Researcher: The target is an enzyme from Mucispirillum, the [ribosomal protein bS18]-alanine N-acetyltransferase, which acetylates the N-terminal alanine of a ribosomal protein. Its sequence: MIRKASLDDLNDIYNIEVSSFDTPWEKASIEVEFYKDYANIYVYEIDKKVAAYIITWLLGAEAELITIAVDEDWRRQGIGKALFAYMRTLYGENIIWHLEVACDNENAIRMYKGFGFEITSTIANYYGDNKNAYRMILSPNNNL
The starting minibinder: RDEELTPDEARRAAERFFRLARSLLEVLKGADENTNEFDVERAFDAIMFYYKQADRNADLLSEELREELLQIGREVRSAYRQFLANRRGFATRQ

Folding the sequences together gives this model.
Amino acid sequence: MIRKASLDDLNDIYNIEVSSFDTPWEKASIEVEFYKDYANIYVYEIDKKVAAYIITWLLGAEAELITIAVDEDWRRQGIGKALFAYMRTLYGENIIWHLEVACDNENAIRMYKGFGFEITSTIANYYGDNKNAYRMILSPNNNL
Amino acid sequence: RDEELTPDEARRAAERFFRLARSLLEVLKGADENTNEFDVERAFDAIMFYYKQADRNADLLSEELREELLQIGREVRSAYRQFLANRRGFATRQ
């Protein structure tokens, strides 16, 4: 079941964050996203457990995929794709989506291409230590 | 609450956004390990408040202001995302 997150989910979201990233956000940084009127946090719940979360921003006709993570126990079951598809339905199909992703993260890039994102540019040294990012965009209707 | 603005109110919202966005862009250009993430976040939230008011009323703005609003809006969001990425590292896994 996909549902809007509440502050009661913060600890479960943070546990997924810490287990998913080498340099996780602080819990307080995730918490403040609940108070941003342009931010939306949704969770994928299975058997009353949070299996995944997504944080996005909607700013006019443009959306940002800020972060998405799936708990290790539920990976490779299409949960991330289902969460993103839900956000697309929620925001409508006339929204331009943006994200950044490490150039060497082949699995994430393949997943985002499967969502319909296209690489539009490279941002040098985005993560420091000569680690570059791709900027990817999903346009309405995917013209041409 | 419904945010129907007059043309002057929409223009003032855009002008406040431009001033604050340019100020934050300078802070982000100089950001390092000592830069307070919550101060940046509060500044960004204030900026996005004025951005949303101006963008919601974009048909009350001149074409030139509308184009500038979108351009600077993308610039400040991109700079803020890069700031967050430097604090967090790589964005995804699976």
How does this design sit on the target?

Modeller: Helices 2 and 3 of the binder do the work. From helix 2, F44 and M48 cover the target's Y38, W57 and L59, E37 hydrogen-bonds to S29, and K52 pairs with D37. From helix 3, R74, R77 and R81 face an acidic patch, E62, E64 and E100, while A85 and F90 lie against Y127. All of this is computed: the structures are models, and each effect on binding comes from a prediction model's scoring of the interface, not from a measurement.

Researcher: R81 is in helix 3, facing the acidic patch. Does the replacement R81K undermine what the starting design already does well?

Modeller: No, it is predicted to build on it, by a large margin, so R81K is carried forward. R81 has salt bridges to the target's E64 and E100, and K81 keeps both. It also packs on W57 and I66, which R81 does not. A likely reason is that lysine holds the charge while its slim carbon chain suits those hydrophobic neighbours.

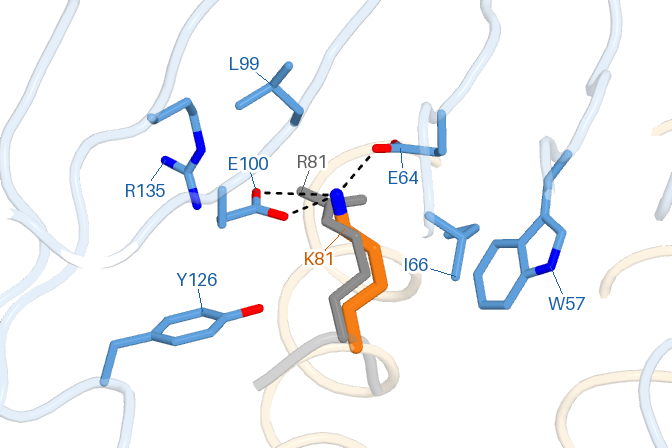
R81K, with the old side chain in gray, the new one in orange and target residues, including W57, E64, I66 and E100, in blue. Throughout, dashed lines are the polar contacts of just the one model drawn; a bond that most other predictions lack is treated as absent in the text.

Researcher: In helix 2, E41 lies against the target's K36. Is the E41S variant expected to keep, gain or lose binding?

Modeller: Likely to gain it, and E41S joins R81K in the current lead. S41 hardly reaches K36, so a contact is given up at that position. However, the binder's D45 now forms a salt bridge with K36, which probably makes up for the lost acid.

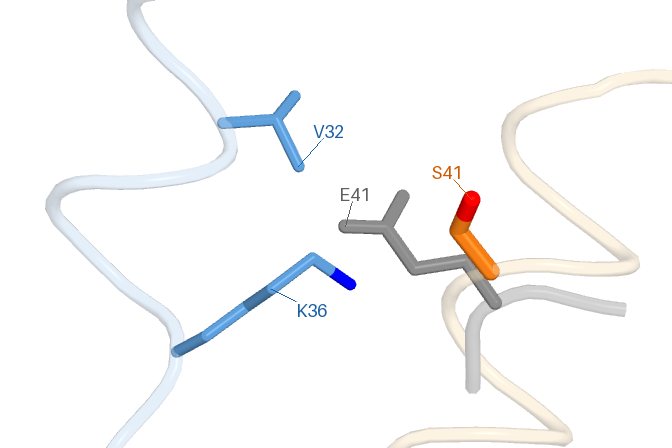
E41S, with the target's V32 and K36.

Researcher: F90, near the end of helix 3, packs on the target's Y127. True or false: the F90Q variant binds less tightly than the current lead?

Modeller: False; binding is predicted to be roughly equal, and the lead stays as it is. Q90 has no steady contact with the target, so the ring's packing on Y127 seems to contribute little here.

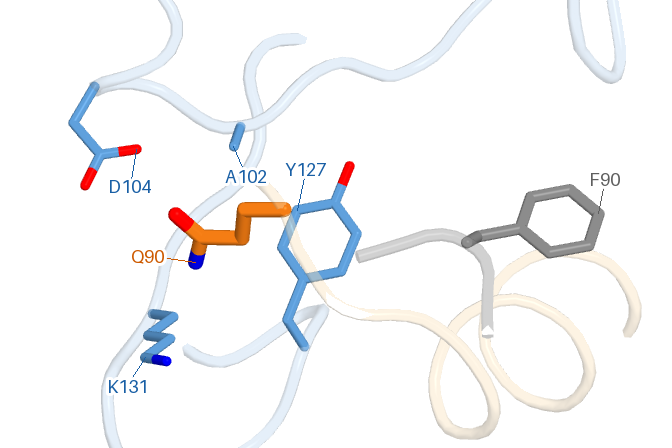
F90Q, with the old binder laid onto the new pose and the target's A102, D104, Y127 and K131.

Researcher: The next variant combines M48F in helix 2 with L70Y and A85S in helix 3. Does the set strengthen, weaken or preserve binding, by your best estimate?

Modeller: It weakens binding, by this estimate, and severely; the lead is unchanged. The new side chains don't look poor in themselves: F48 touches Y38 as well as L59, S85 still packs on Y127, and position 70 matters little before or after. The losses are at neighbouring binder residues, where D45 lets go of K36, Y51 of L59 and K52 of D37. A bulky, rigid ring at 48 may disturb them, but the three replacements can't be separated.

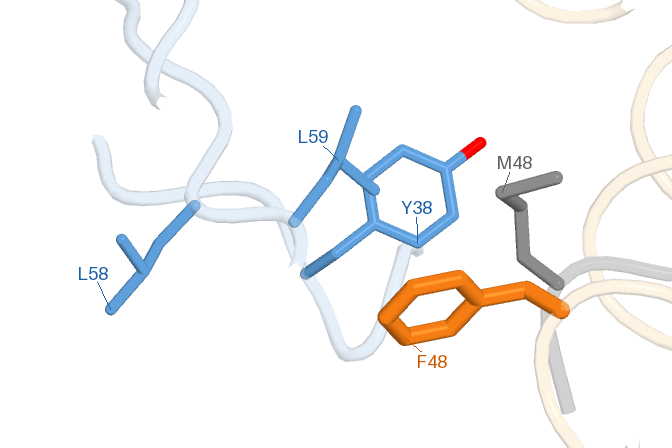
M48F, with the target's Y38, L58 and L59.

Researcher: Y51 in helix 2 packs on the target's L59. Does Y51L undermine what the current lead does well?

Modeller: Yes, it is predicted to undermine it badly, so Y51 stays. L51 has no steady contact with the target, and the neighbouring K52 loses both its salt bridge with D37 and its packing on L59. Leucine is hydrophobic but smaller than tyrosine, and probably falls short of L59.

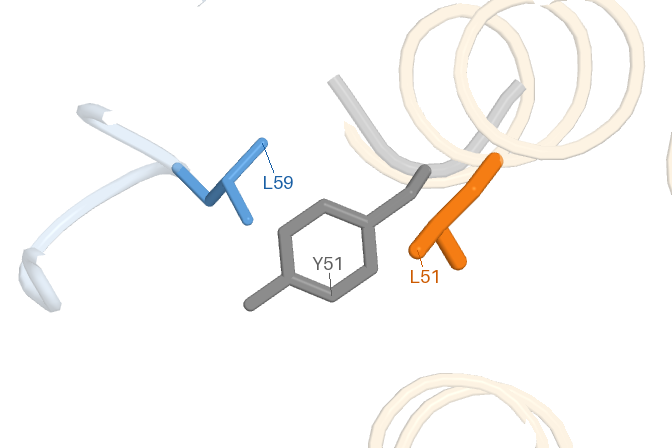
Y51L, with the target's L59.

Researcher: R93, at the end of helix 3, pairs with the target's E17 and packs on F21. Is R93W expected to keep, gain or lose binding?

Modeller: Likely to keep it, with no change to the lead. W93 gives up E17 and F21 and packs instead on the target's V70, G80, A108 and M111. One plausible reading is that the new hydrophobic contacts offset the lost charge pair.

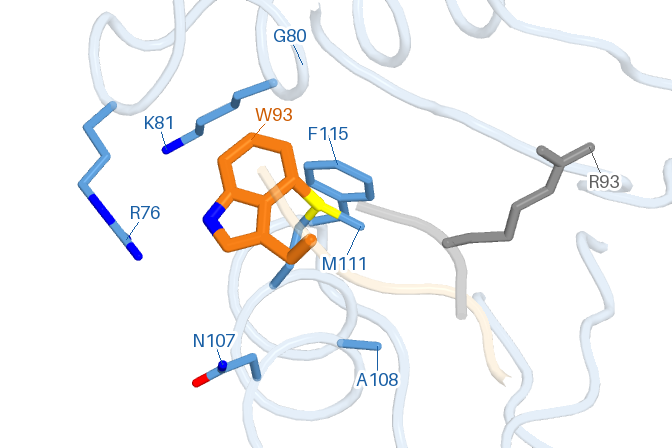
R93W, with the old binder laid onto the new pose and target residues including G80, A108 and M111.

Researcher: Q94 is the binder's last residue, in a loop. True or false: the Q94G variant binds less tightly than the current lead?

Modeller: False; the prediction is roughly equal binding, and Q94 is kept. The glutamine only grazes the target, around F21 and M111, and glycine does little more than brush I68 and M111. There is probably too little contact here for a side chain to matter.

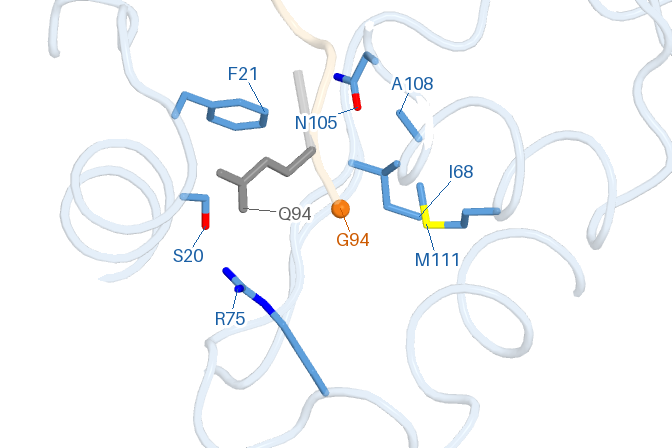
Q94G, with target residues including F21, I68, A108 and M111.

Researcher: Now three together: K52E in helix 2, and R74Y and L84N in helix 3. What is your best estimate: stronger, weaker or preserved binding?

Modeller: Weaker, by this estimate, and by a large margin; none of the three is adopted. K52 pairs with the target's D37, whereas E52 brings a negative charge to that area. R74 pairs with E62, but Y74 turns to R135. L84 packs on W57, and N84 has only a backbone hydrogen bond to W25. The whole pose shifts as well. Lost charge pairing and lost hydrophobic packing both fit the result, but their shares can't be told apart.

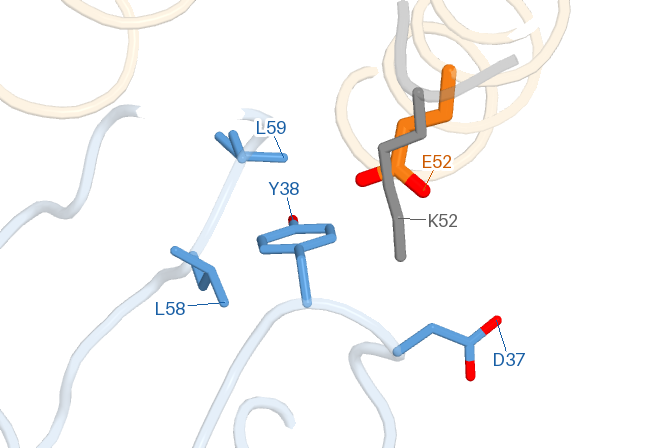
K52E, with the target's D37, Y38, L58 and L59.

Researcher: Q82 in helix 3 packs on the target's Y126 and hydrogen-bonds to it through its own backbone. Does Q82S undermine the current lead?

Modeller: No, it is predicted to keep pace, without displacing the lead. S82 still packs on Y126, and its side chain now hydrogen-bonds to that residue's backbone. A small polar group seems to serve as well as a longer one.

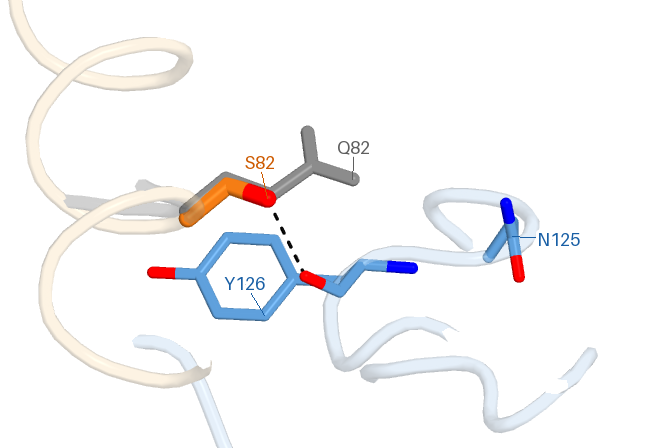
Q82S, with the target's N125 and Y126.

Researcher: Back to position 81, where the lead has lysine. Is K81I expected to keep, gain or lose binding?

Modeller: Likely to lose it, and heavily, so K81 remains. I81 still packs on the target's W57, E64 and I66, but the salt bridges to E64 and E100 are gone. An uncharged side chain can't answer two acids, which is the probable cause.

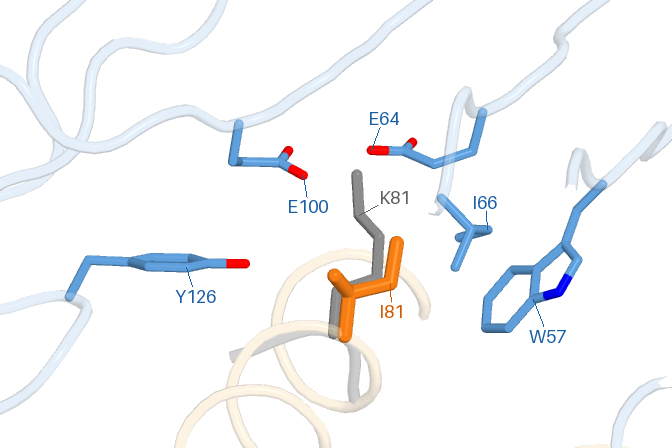
K81I, with the target's W57, E64, I66, E100 and Y126.

Researcher: And with the charge retained? True or false: the K81R variant binds less tightly than the current lead?

Modeller: True, it is predicted to bind less tightly, and K81 stays. R81 keeps the salt bridges to E64 and E100 but loses the packing on I66 and comes close to the target's R135, another positive charge. The bulkier arginine head probably fits this spot less well.

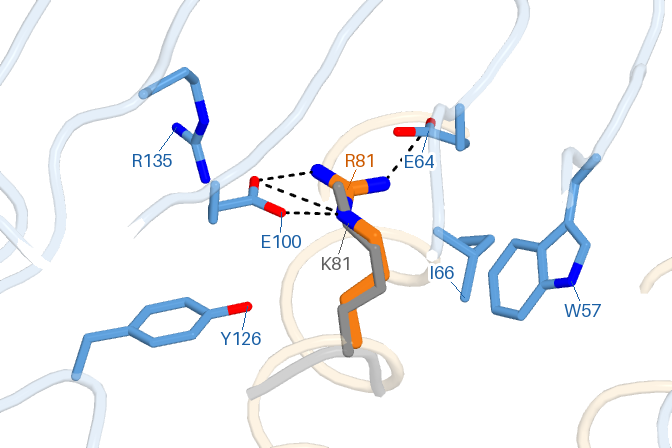
K81R, with target residues including E64, I66, E100 and R135.

Researcher: Position 90 again, this time with a larger ring. Does F90W strengthen, weaken or preserve binding, by your best estimate?

Modeller: It preserves it, by this estimate, and F90 is kept. W90 packs on the target's K131 as well as Y127, yet the extra contact brings no predicted benefit. With glutamine also level here, the position looks tolerant.

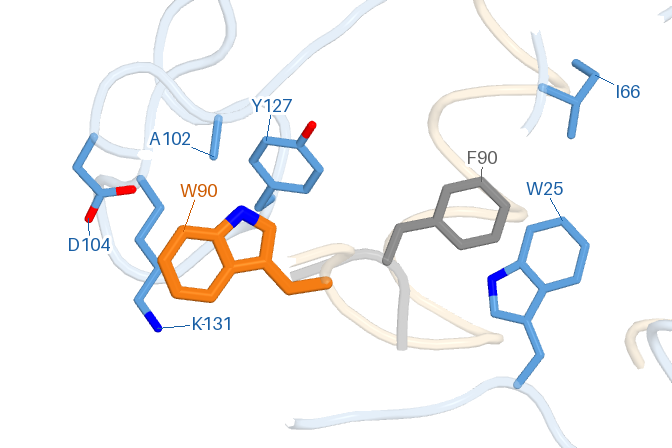
F90W, with target residues including W25, Y127 and K131.

Researcher: The next variant joins D55Y at the end of helix 2 with N86R and G89E in helix 3. Does the set undermine the current lead?

Modeller: No, it is predicted to build on it, and all three are carried forward. D55 hardly meets the target, while Y55 packs on G60 and hydrogen-bonds to the backbone of A61. R86 hydrogen-bonds to the backbone of N125 as well as Y126. E89 forms a salt bridge with K131 and packs on T23 and Y127. The pose shifts, and K81 loses its packing on E64 and I66. The added polar and charged contacts probably outweigh that, though no single replacement can take the credit.

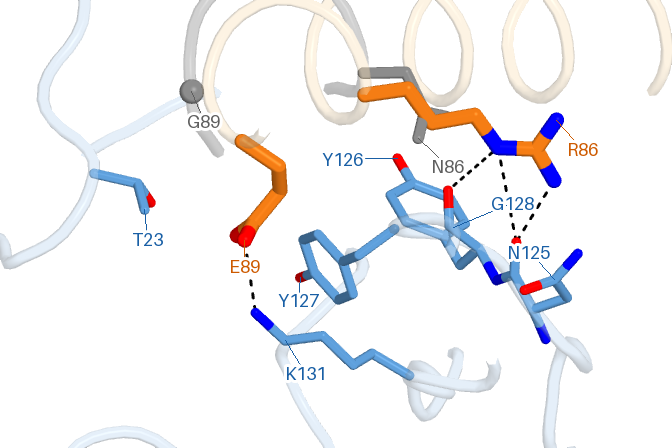
N86R and G89E, with target residues including T23, N125, Y126 and K131.

Researcher: Y50 in helix 2 has no steady contact with the target. Is Y50H expected to keep, gain or lose binding?

Modeller: Likely to keep it, and the lead stands. H50 has no steady contact either, so a neutral result is unsurprising.

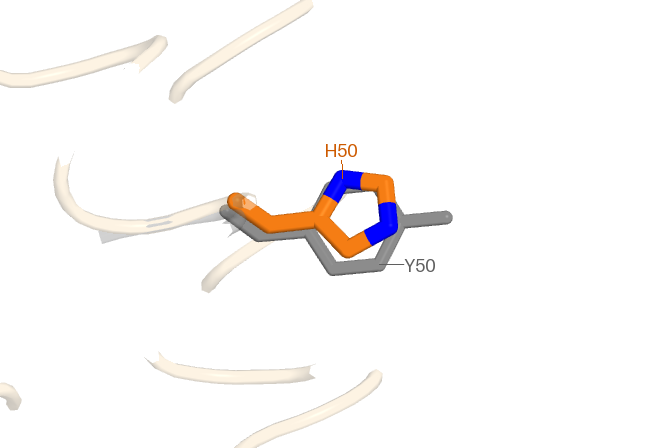
Y50H, with no target residue close enough to be drawn.

Researcher: Another set: K52R in helix 2, with R66Q and T92Q in helix 3. True or false: this variant binds less tightly than the current lead?

Modeller: False; binding is predicted to be roughly equal, and nothing is adopted. R52 loses the salt bridge with the target's D37 but packs on Y38 and L59. Q92 still packs on T23 and adds a hydrogen bond to the backbone of D22. Position 66 has no steady contact either way. Gains and losses may cancel, but the set doesn't show which matter.

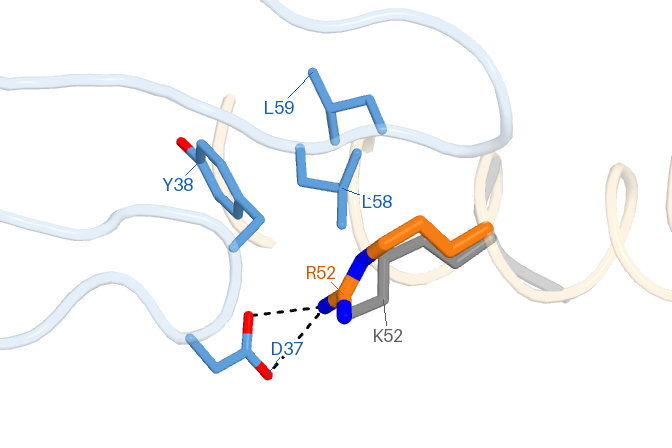
K52R from the three-replacement variant, with the target's D37, Y38, L58 and L59.

Researcher: And K52R alone: does it strengthen, weaken or preserve binding, by your best estimate?

Modeller: It preserves it, by this estimate, so K52 stays. Here R52 keeps the salt bridge with D37 and packs on both Y38 and L59. The two side chains carry the same positive charge, which probably explains why they are interchangeable.

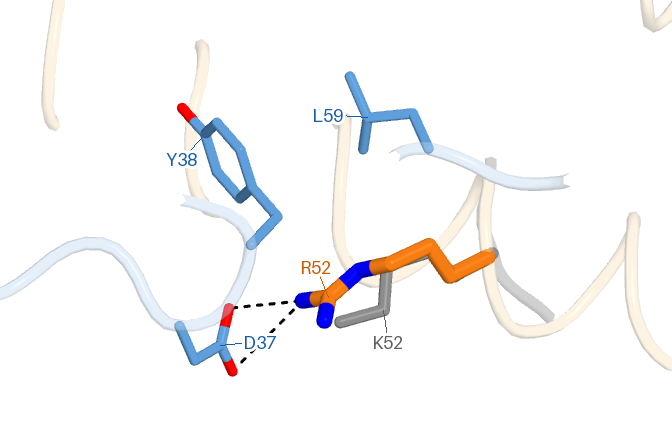
K52R alone, with the target's D37, Y38 and L59.

Researcher: Position 51 once more, with a longer, flexible side chain. Does Y51M undermine the current lead?

Modeller: Yes, it is predicted to undermine it, and Y51 is kept. M51 still packs on the target's L59, but Y55 moves onto L59 and loses both G60 and the hydrogen bond to A61. Methionine lacks tyrosine's broad, rigid ring, which may be what keeps this area in order.

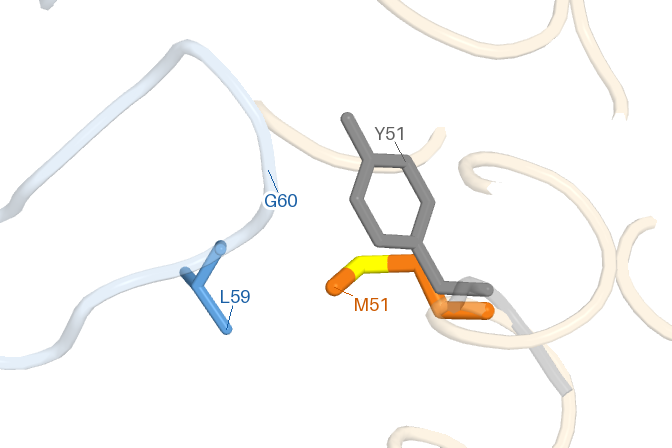
Y51M, with the target's L59 and G60.

Researcher: E37 in helix 2 hydrogen-bonds to the target's S29. Is E37A expected to keep, gain or lose binding?

Modeller: Likely to lose it, so E37 stays. A37 has no steady contact with the target. K81 regains I66 and R88 pairs with E17, but these don't make up the difference. Alanine can't replace the lost hydrogen bond, the likeliest reason for the drop.

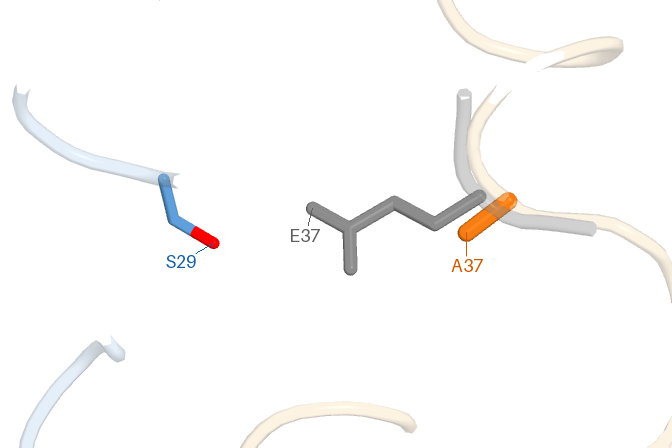
E37A, with the target's S29.

Researcher: Which design is best overall, then?

Modeller: The one carrying R81K, E41S, D55Y, N86R and G89E, predicted to bind far better than the starting design. Its sequence: RDEELTPDEARRAAERFFRLARSLLEVLKGADENTNEFDVSRAFDAIMFYYKQAYRNADLLSEELREELLQIGREVRSAYKQFLARRREFATRQ

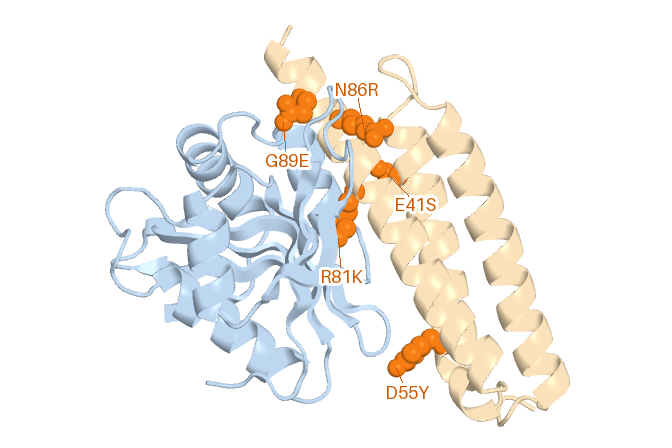
The whole final complex, target in pale blue and binder in pale orange, with the side chains that differ from the start as orange spheres.

Researcher: What does this target want from a binder?

Modeller: The predictions favor a positive charge facing E64 and E100, and at position 81 lysine does better than arginine or the uncharged isoleucine. Next to L59 they favor tyrosine at 51 over leucine or methionine. At 37 they favor a side chain that can hydrogen-bond to S29, as glutamate does and alanine can't. At 52, lysine and arginine are equally good beside D37; an acid there is best avoided, though it was only modelled alongside two other replacements. Serine is preferred to glutamate at 41, near K36.

With less certainty, because they came as a set, Y55, R86 and E89 appear to help by reaching the loops around A61, N125 and K131. The sets containing M48F and L84N also advise caution about disturbing the packing on W57 and L59. Positions 50, 82, 90, 93 and 94 tolerated every replacement modelled there, so they offer freedom more than binding strength. Whether any of these designs really binds remains unknown.